# Changes to a minibinder against 7,8-dihydroneopterin aldolase

The target is 7,8-dihydroneopterin aldolase from Lactobacillales.

Target sequence: MYCIKINNMKFHSHIGKYAEEKKMGQNLEIDLRVEMNKFVVTDKIEDTISYSQFYEIISEIVSNSRVDLIETLAQKIIFEIKKVDEKKIIDVIVNVRKLSVPIDGIFDNVEVEMRGR

Starting binder sequence: QFQNPNTRNLYEQYQYYKRPNERERAAGEGSEEELERDRRYIERLRDLIPRLARKHRRLMRALRQQ

Predicted complex (target, then binder):
């Protein structure tokens, strides 16, 4: 078994419940971890899953989504990533970070982690 | 000016939201409820950001004294 990770993908999204957030957008950071069910030993591109395919799926979802909650975004990413190869993909973990959180406290961001088996 | 990343991002968001955008306003966007919700959010940021800046300074002073 091995996993494919894409760390700290940066997007400008139009996700959020406020009208200004949907118009202006906000910056998000996303981590992806895909756990695969077997070790790949061949040096053939057709025998592996391309991590650029995962990035393109996530980029498309983030660009087109107008949901209120980042939890909903994470669910959608998990569903579409698993469809890439339902036989080889065991588990998908997505972290979505909001970088502008209006809470009276000192922290760098708020992150939602979602696992879809 | 803001050292904390979340506070800096909130400040930038506030600066954008507080400005009238004549094209967006001319497009007649949002119901009265949505416009009022947005006004409250902007006011929340205006009040919150100075508190965060003061809180960050106090925390950094306390950590340096340990």
């Amino acid at each position: 078994m091995y996993c494919i990770k894409i760390n700290n993908m940066k997007f400008h999204s139009h996700i959020g419940k406020y009208a200004e957030e949907k118009k202006m957008g906000q910056n998000l950071e996303i981590d992806l971890r895909v756990e695969m069910n077997k070790f790949v030993v061949t040096d053939k591109i057709e025998d592996t899953i391309s991590y650029s395919q995962f990035y393109e799926i996530i980029s498309e979802i983030v660009s087109n989504s107008r949901v209120d909650l980042i939890e909903t975004l994470a669910q959608k990413i998990i569903f579409e990533i698993k469809k890439v190869d339902e036989k080889k993909i065991i588990d998908v973990i997505v972290n979505v970070r909001k970088l502008s959180v209006p809470i009276d406290g000192i922290f760098d961001n708020v992150e939602v982690e979602m696992r879809g088996r | 000016q803001f050292q904390n990343p979340n506070t800096r991002n909130l400040y930038e968001q506030y600066q954008y939201y507080k400005r009238p955008n004549e094209r967006e306003r001319a497009a007649g966007e949002g119901s009265e409820e949505e416009l009022e919700r947005d006004r409250r959010y902007i006011e929340r940021l205006r009040d919150l950001i100075p508190r965060l800046a003061r809180k960050h300074r106090r925390l950094m002073r306390a950590l340096r004294q340990q």

All structures and binding outcomes here come from prediction, not from measurement.

## Step 1: N6Q and Q13L

With N6Q and Q13L, predicted binding comes out weaker than for the starting design. In binder helix 1, Asn6 hydrogen-bonds to the backbone of target Val101 and lies against Val101, Phe107 and Asp108, while binder Gln13 only grazes the target. The variant cannot be placed reliably and is dropped. The longer glutamine may misplace the amide, though either change could be responsible.

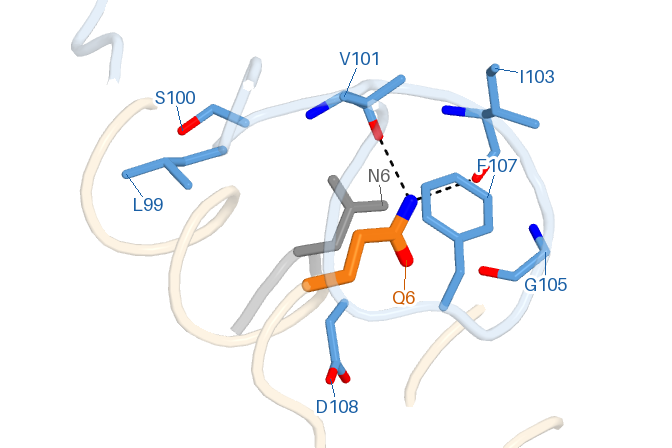
N6Q near Val101, Phe107 and Asp108, with the old side chain gray, the new one orange and target residues blue. The close-ups each come from a single predicted structure, whose polar contacts are dashed; the description keeps to bonds found in a majority of the models.

## Step 2: Y17Q and E29D

With Y17Q and E29D, affinity is expected to decrease sharply. Tyr17, in binder helix 1, hydrogen-bonds to the backbone of target Glu20 and Glu21 and rests on Met24. The binder's loop residue Glu29 merely brushes target Lys23. No dependable binding mode emerges, plausibly because the ring is lost, and the starting design stays.

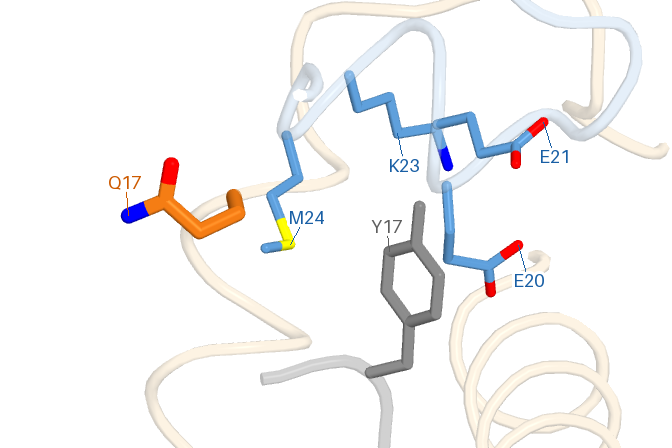
Y17Q, overlaid on the earlier design's pose, beside target Glu20, Glu21 and Met24.

## Step 3: T7I and P50K

Here T7I and P50K are examined. Predicted binding is greatly enhanced, and both are carried forward. Binder Thr7 has no lasting contact, Ile7 just reaches target Ile106, and binder position 50 has no steady partner before or after. Elsewhere, binder Gln13 gains a hydrogen bond and packing with target Ser100, binder Tyr16 shifts from target Met24 to His12, and binder Tyr17 releases target Glu20. Removing a proline may steady helix 2, but the two effects are not separated.

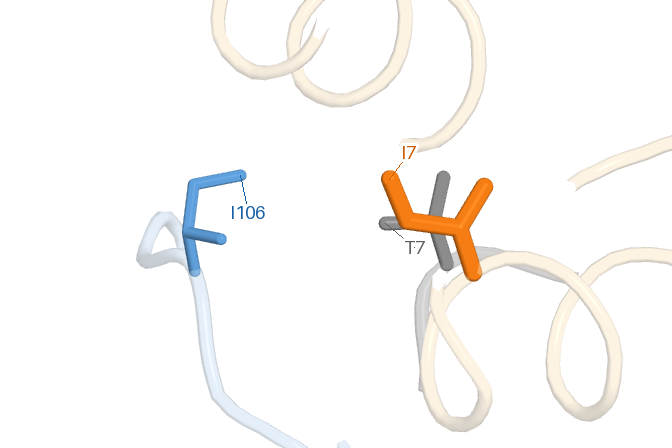
T7I beside target Ile106.

## Step 4: L10F and L52S

The binder is changed by L10F and L52S. What follows for modelled binding is severe impairment, so neither is kept. Leu10 in binder helix 1 covers target Ser100, Val101 and Pro102, and Leu52 in binder helix 2 meets target Asp104 and Gly105. The variant's position is uncertain. Crowding by phenylalanine and lost nonpolar surface at serine are both possible causes.

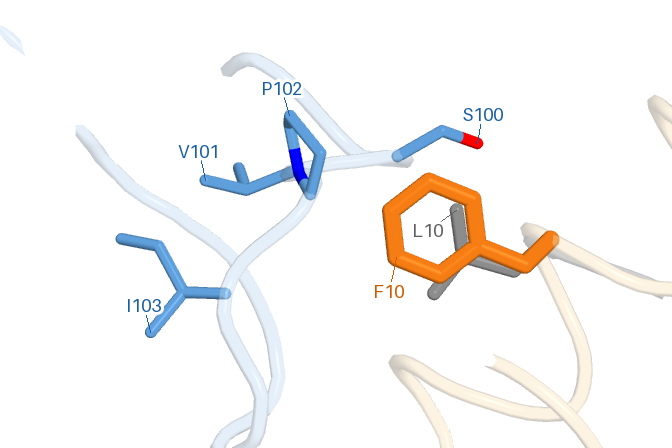
L10F near target Ser100, Val101 and Pro102.

## Step 5: N6I and Q13S

With N6I and Q13S, computed binding comes out far weaker than for the best design so far. No convincing complex forms, and the pair is discarded. Isoleucine cannot reproduce binder Asn6's side-chain hydrogen bonding to the target Val101 backbone, and serine may be too short to replace binder Gln13 against target Ser100.

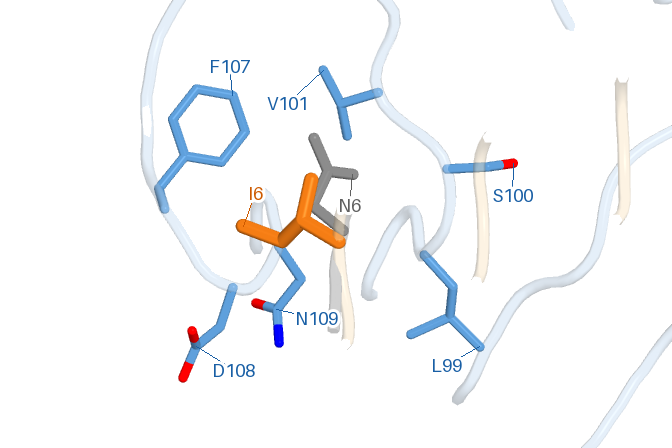
N6I, overlaid on the earlier design's pose, near target Val101, Phe107 and Asp108.

## Step 6: L48P

With L48P, affinity is predicted to fall steeply, and leucine stays. Binder Leu48 sits against target Pro102 and Asp104, whereas the variant finds no reliable placement. Proline offers less packing surface and lacks a backbone NH, so it probably also distorts helix 2.

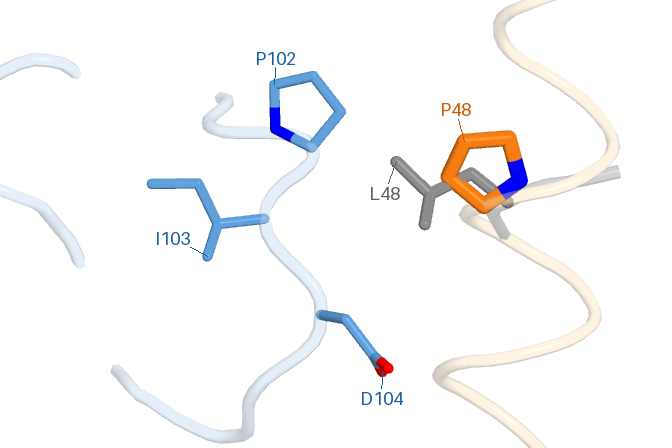
L48P beside target Pro102, Ile103 and Asp104.

## Step 7: L10K

Here L10K is examined. Modelled binding is greatly diminished, and the change is dropped. Binder Leu10's fit over target Ser100, Val101 and Pro102 gives way to an ill-defined complex. This single change shows that the position matters, probably because lysine brings a charge onto a patch with no acidic partner.

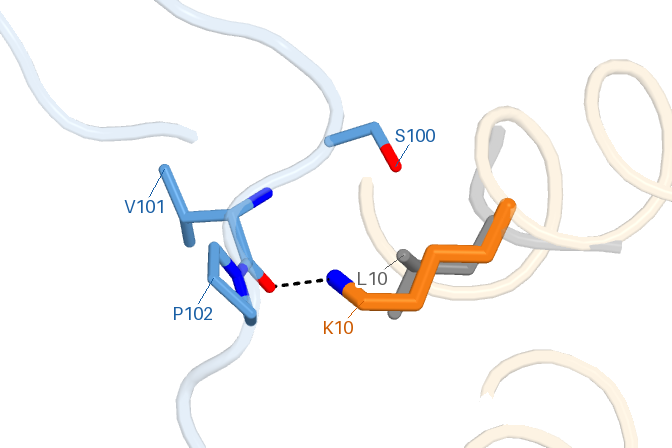
L10K against target Ser100, Val101 and Pro102.

## Step 8: R51K and L63A

The binder is changed by R51K and L63A, both in helix 2. Predicted binding improves, and both are kept. Binder Lys51 preserves arginine's salt bridge to target Asp104 and adds packing against it, while binder Leu52 gains contact with target Ile106. Neither residue at binder position 63 steadily meets the target. The contacts suggest that lysine fits better, but a contribution from alanine cannot be excluded.

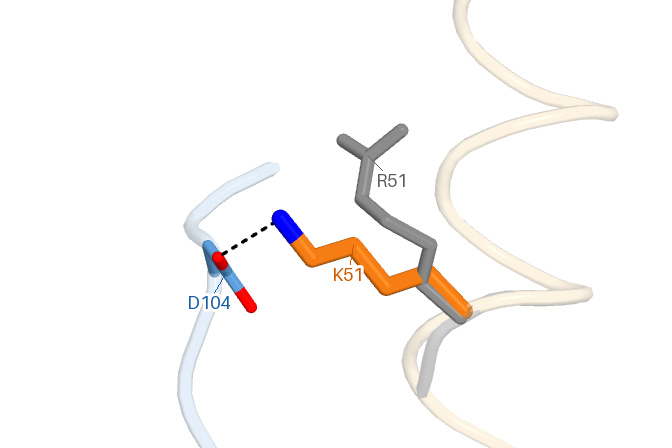
R51K beside target Asp104.

## Step 9: P20Y

With P20Y, predicted binding comes out stronger than for the best design so far, and the change is carried forward. Pro20 in binder helix 1 has no persistent contact, whereas Tyr20 lies against target Met24. Aromatic rings pair well with methionine's polarizable sulfur, which may explain the gain, along with the removal of a helical proline.

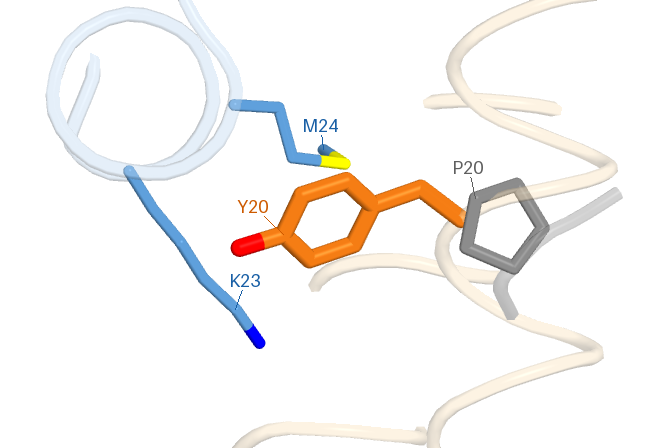
P20Y near target Lys23 and Met24.

## Step 10: N9H

With N9H, affinity is expected to stay put, and Asn9 remains in binder helix 1. Histidine keeps the hydrogen bond to the backbone of target Leu99 and the packing on Leu99 and Ser100. A hydrogen bond from the binder backbone to target Ser100 disappears at no evident cost.

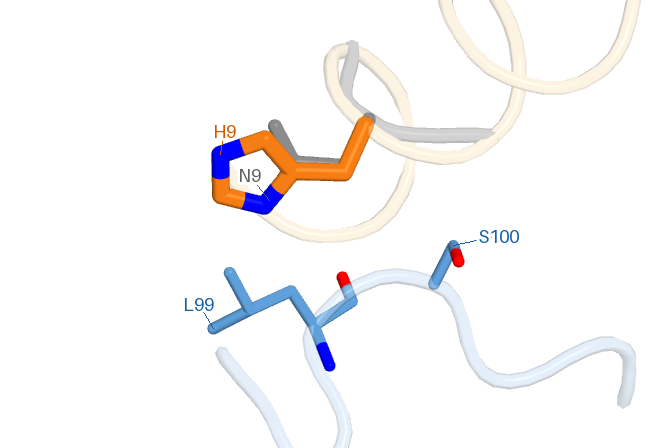
N9H beside target Leu99 and Ser100.

## Step 11: Y17L and K55R

Here Y17L and K55R are examined. Computed binding is diminished, and neither is kept. Binder Tyr17 by now rests on target Met24 and Gly25 and hydrogen-bonds to the Gly25 backbone, while leucine retains only Met24. In binder helix 2, Arg55 keeps lysine's salt bridge to target Asp104 and contact with Ile106, adding a hydrogen bond to the Asp104 backbone. Binder Gln13 moves from target Ser100 toward Gly25 and Gln26. Losing the tyrosine seems to outweigh the new contacts.

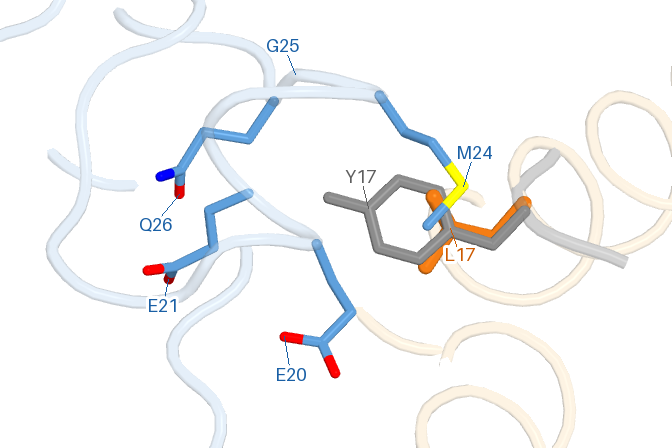
Y17L near target Met24, Gly25 and Gln26.

## Step 12: Y17Q and Y20N

The binder is changed by Y17Q and Y20N. The predicted result is impaired binding, so both tyrosines stay. The new amides still touch target Met24, but binder position 17 loses target Gly25, and binder Tyr16 leaves target His12. Small polar side chains probably cover methionine less well than rings do.

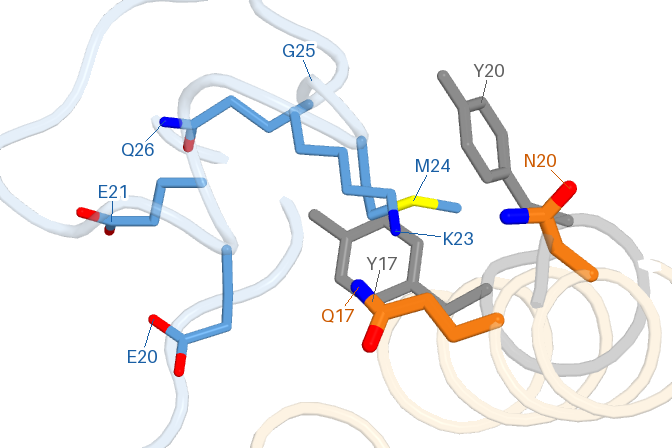
Y17Q and Y20N around target Met24 and Gly25.

## Step 13: I7K and L59Q

With I7K and L59Q, modelled binding comes out weaker than for the best design so far, and the pair is dropped. Binder Lys7 loses isoleucine's glancing contact with target Ile106. Gln59 in binder helix 2 still meets that residue, as leucine does, but binder Leu52 lets go of it. Both changes put polar groups near a hydrophobic side chain, a likely source of the loss.

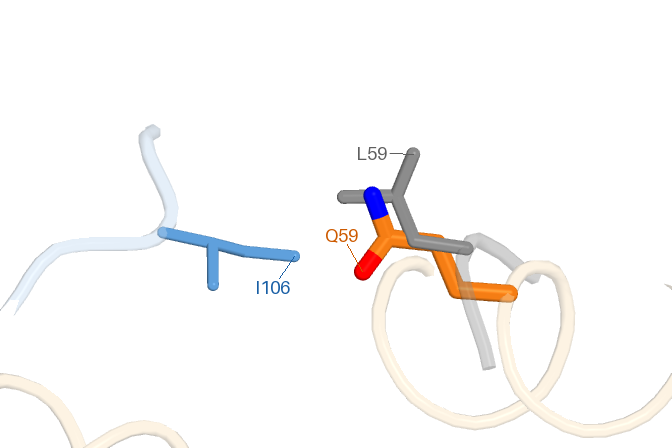
L59Q beside target Ile106.

## Step 14: L10Y and Y41I

With L10Y and Y41I, affinity is expected to decrease greatly, and neither is kept. Binder Tyr10 retains leucine's packing and adds hydrogen bonds to the backbone of target Val101 and Ile103. However, binder Asn4 and Asn6 lose their hydrogen bonds to target Phe107 and Val101, respectively. In binder helix 2, Ile41 keeps tyrosine's contact with target Glu20 but loses Tyr18. The bulkier residue 10 may displace its neighbors, and the missing ring at 41 may add to the cost.

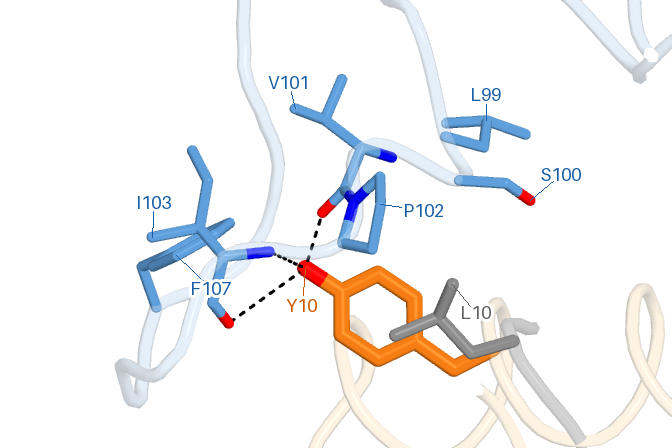
L10Y near target Val101, Pro102, Ile103 and Phe107.

## Step 15: Q13Y

Here Q13Y is examined. Predicted binding is diminished, and glutamine stays. Binder Gln13 lies against target Ser100, whereas tyrosine turns to target Met24. Binder Tyr16 loses target His12, and binder Tyr17 loses its hydrogen bond to target Gly25, suggesting that another ring here unsettles those nearby.

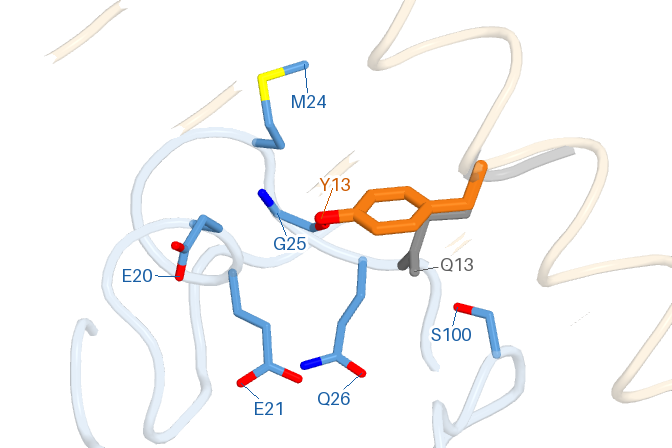
Q13Y near target Met24, Gly25 and Ser100.

## Step 16: E34K and Y41Q

The binder is changed by E34K and Y41Q, both in helix 2. What follows for computed binding is severe impairment, and both are discarded. Binder Glu34 forms a salt bridge with target Lys23, and lysine replaces it with a close pairing of positive charges. Binder Gln41 keeps target Glu20 but loses Tyr18. Repulsion and lost aromatic packing could each contribute.

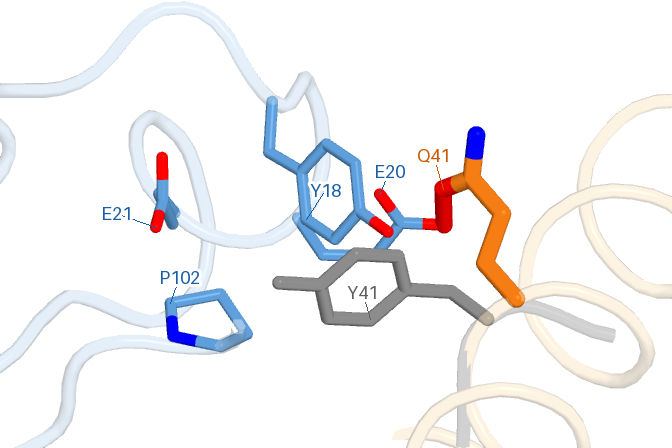
Y41Q near target Tyr18 and Glu20.

## Step 17: P5K and Y20F

With P5K and Y20F, predicted binding comes out about equal to the best design so far, which is retained. In binder helix 1, Lys5 touches target Asp108 as proline does, and binder Phe20 takes tyrosine's place on target Met24. The hydroxyl at position 20 therefore appears dispensable.

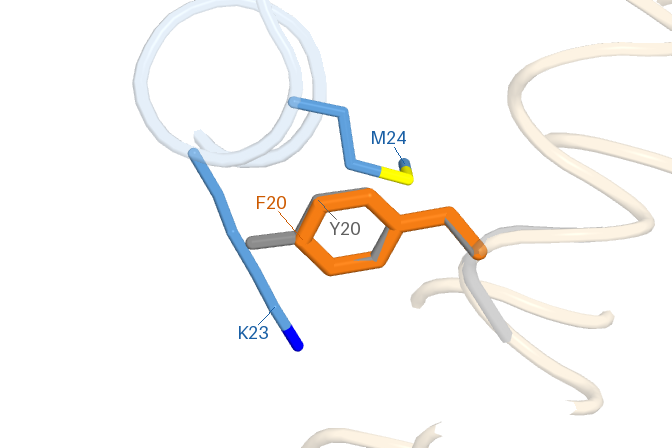
Y20F beside target Lys23 and Met24.

## The resulting design

The overall best design is that of step 9, carrying T7I, P20Y, P50K, R51K and L63A. It is predicted to bind far better than the start, with a confidently modelled interface.

Final sequence: QFQNPNIRNLYEQYQYYKRYNERERAAGEGSEEELERDRRYIERLRDLIKKLARKHRRLMRAARQQ

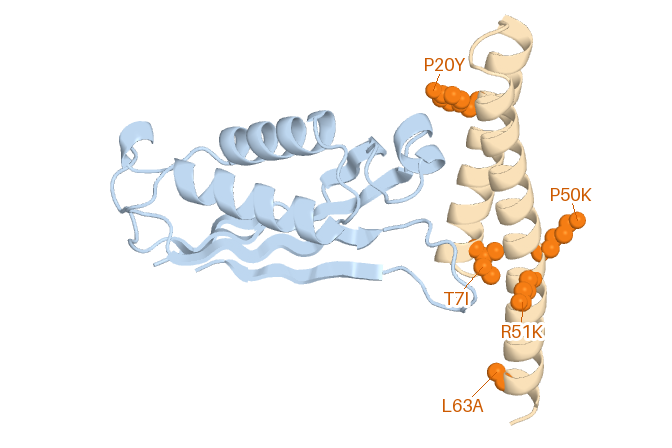
The whole final complex, with the target pale blue, the binder pale orange and side chains that differ from the start as orange spheres.

## What this target wants from a binder

Along the target loop from Leu99 to Asp108, the predictions favor compact polar side chains that hydrogen-bond to its backbone: binder Asn4, Asn6 and Asn9, with histidine tolerated at 9. They favor leucine at binder positions 10 and 48 around target Pro102, and binder Gln13 against target Ser100. Paired changes also suggest aliphatic residues at binder positions 7, 52 and 59 near target Ile106, and lysines at 51 and 55 opposite target Asp104.

Around target Met24, the predictions favor aromatic rings: tyrosine at binder position 17, and tyrosine or phenylalanine at 20. Binder Tyr41 against target Tyr18 and binder Glu34 opposite target Lys23 also look valuable, though neither is tested alone.

The predictions disfavor proline within helix 2, charge or a bulky ring at binder position 10, tyrosine at 13, and probably a positive charge facing target Lys23. Extra hydrogen bonds do not ensure better predicted binding when established contacts are lost.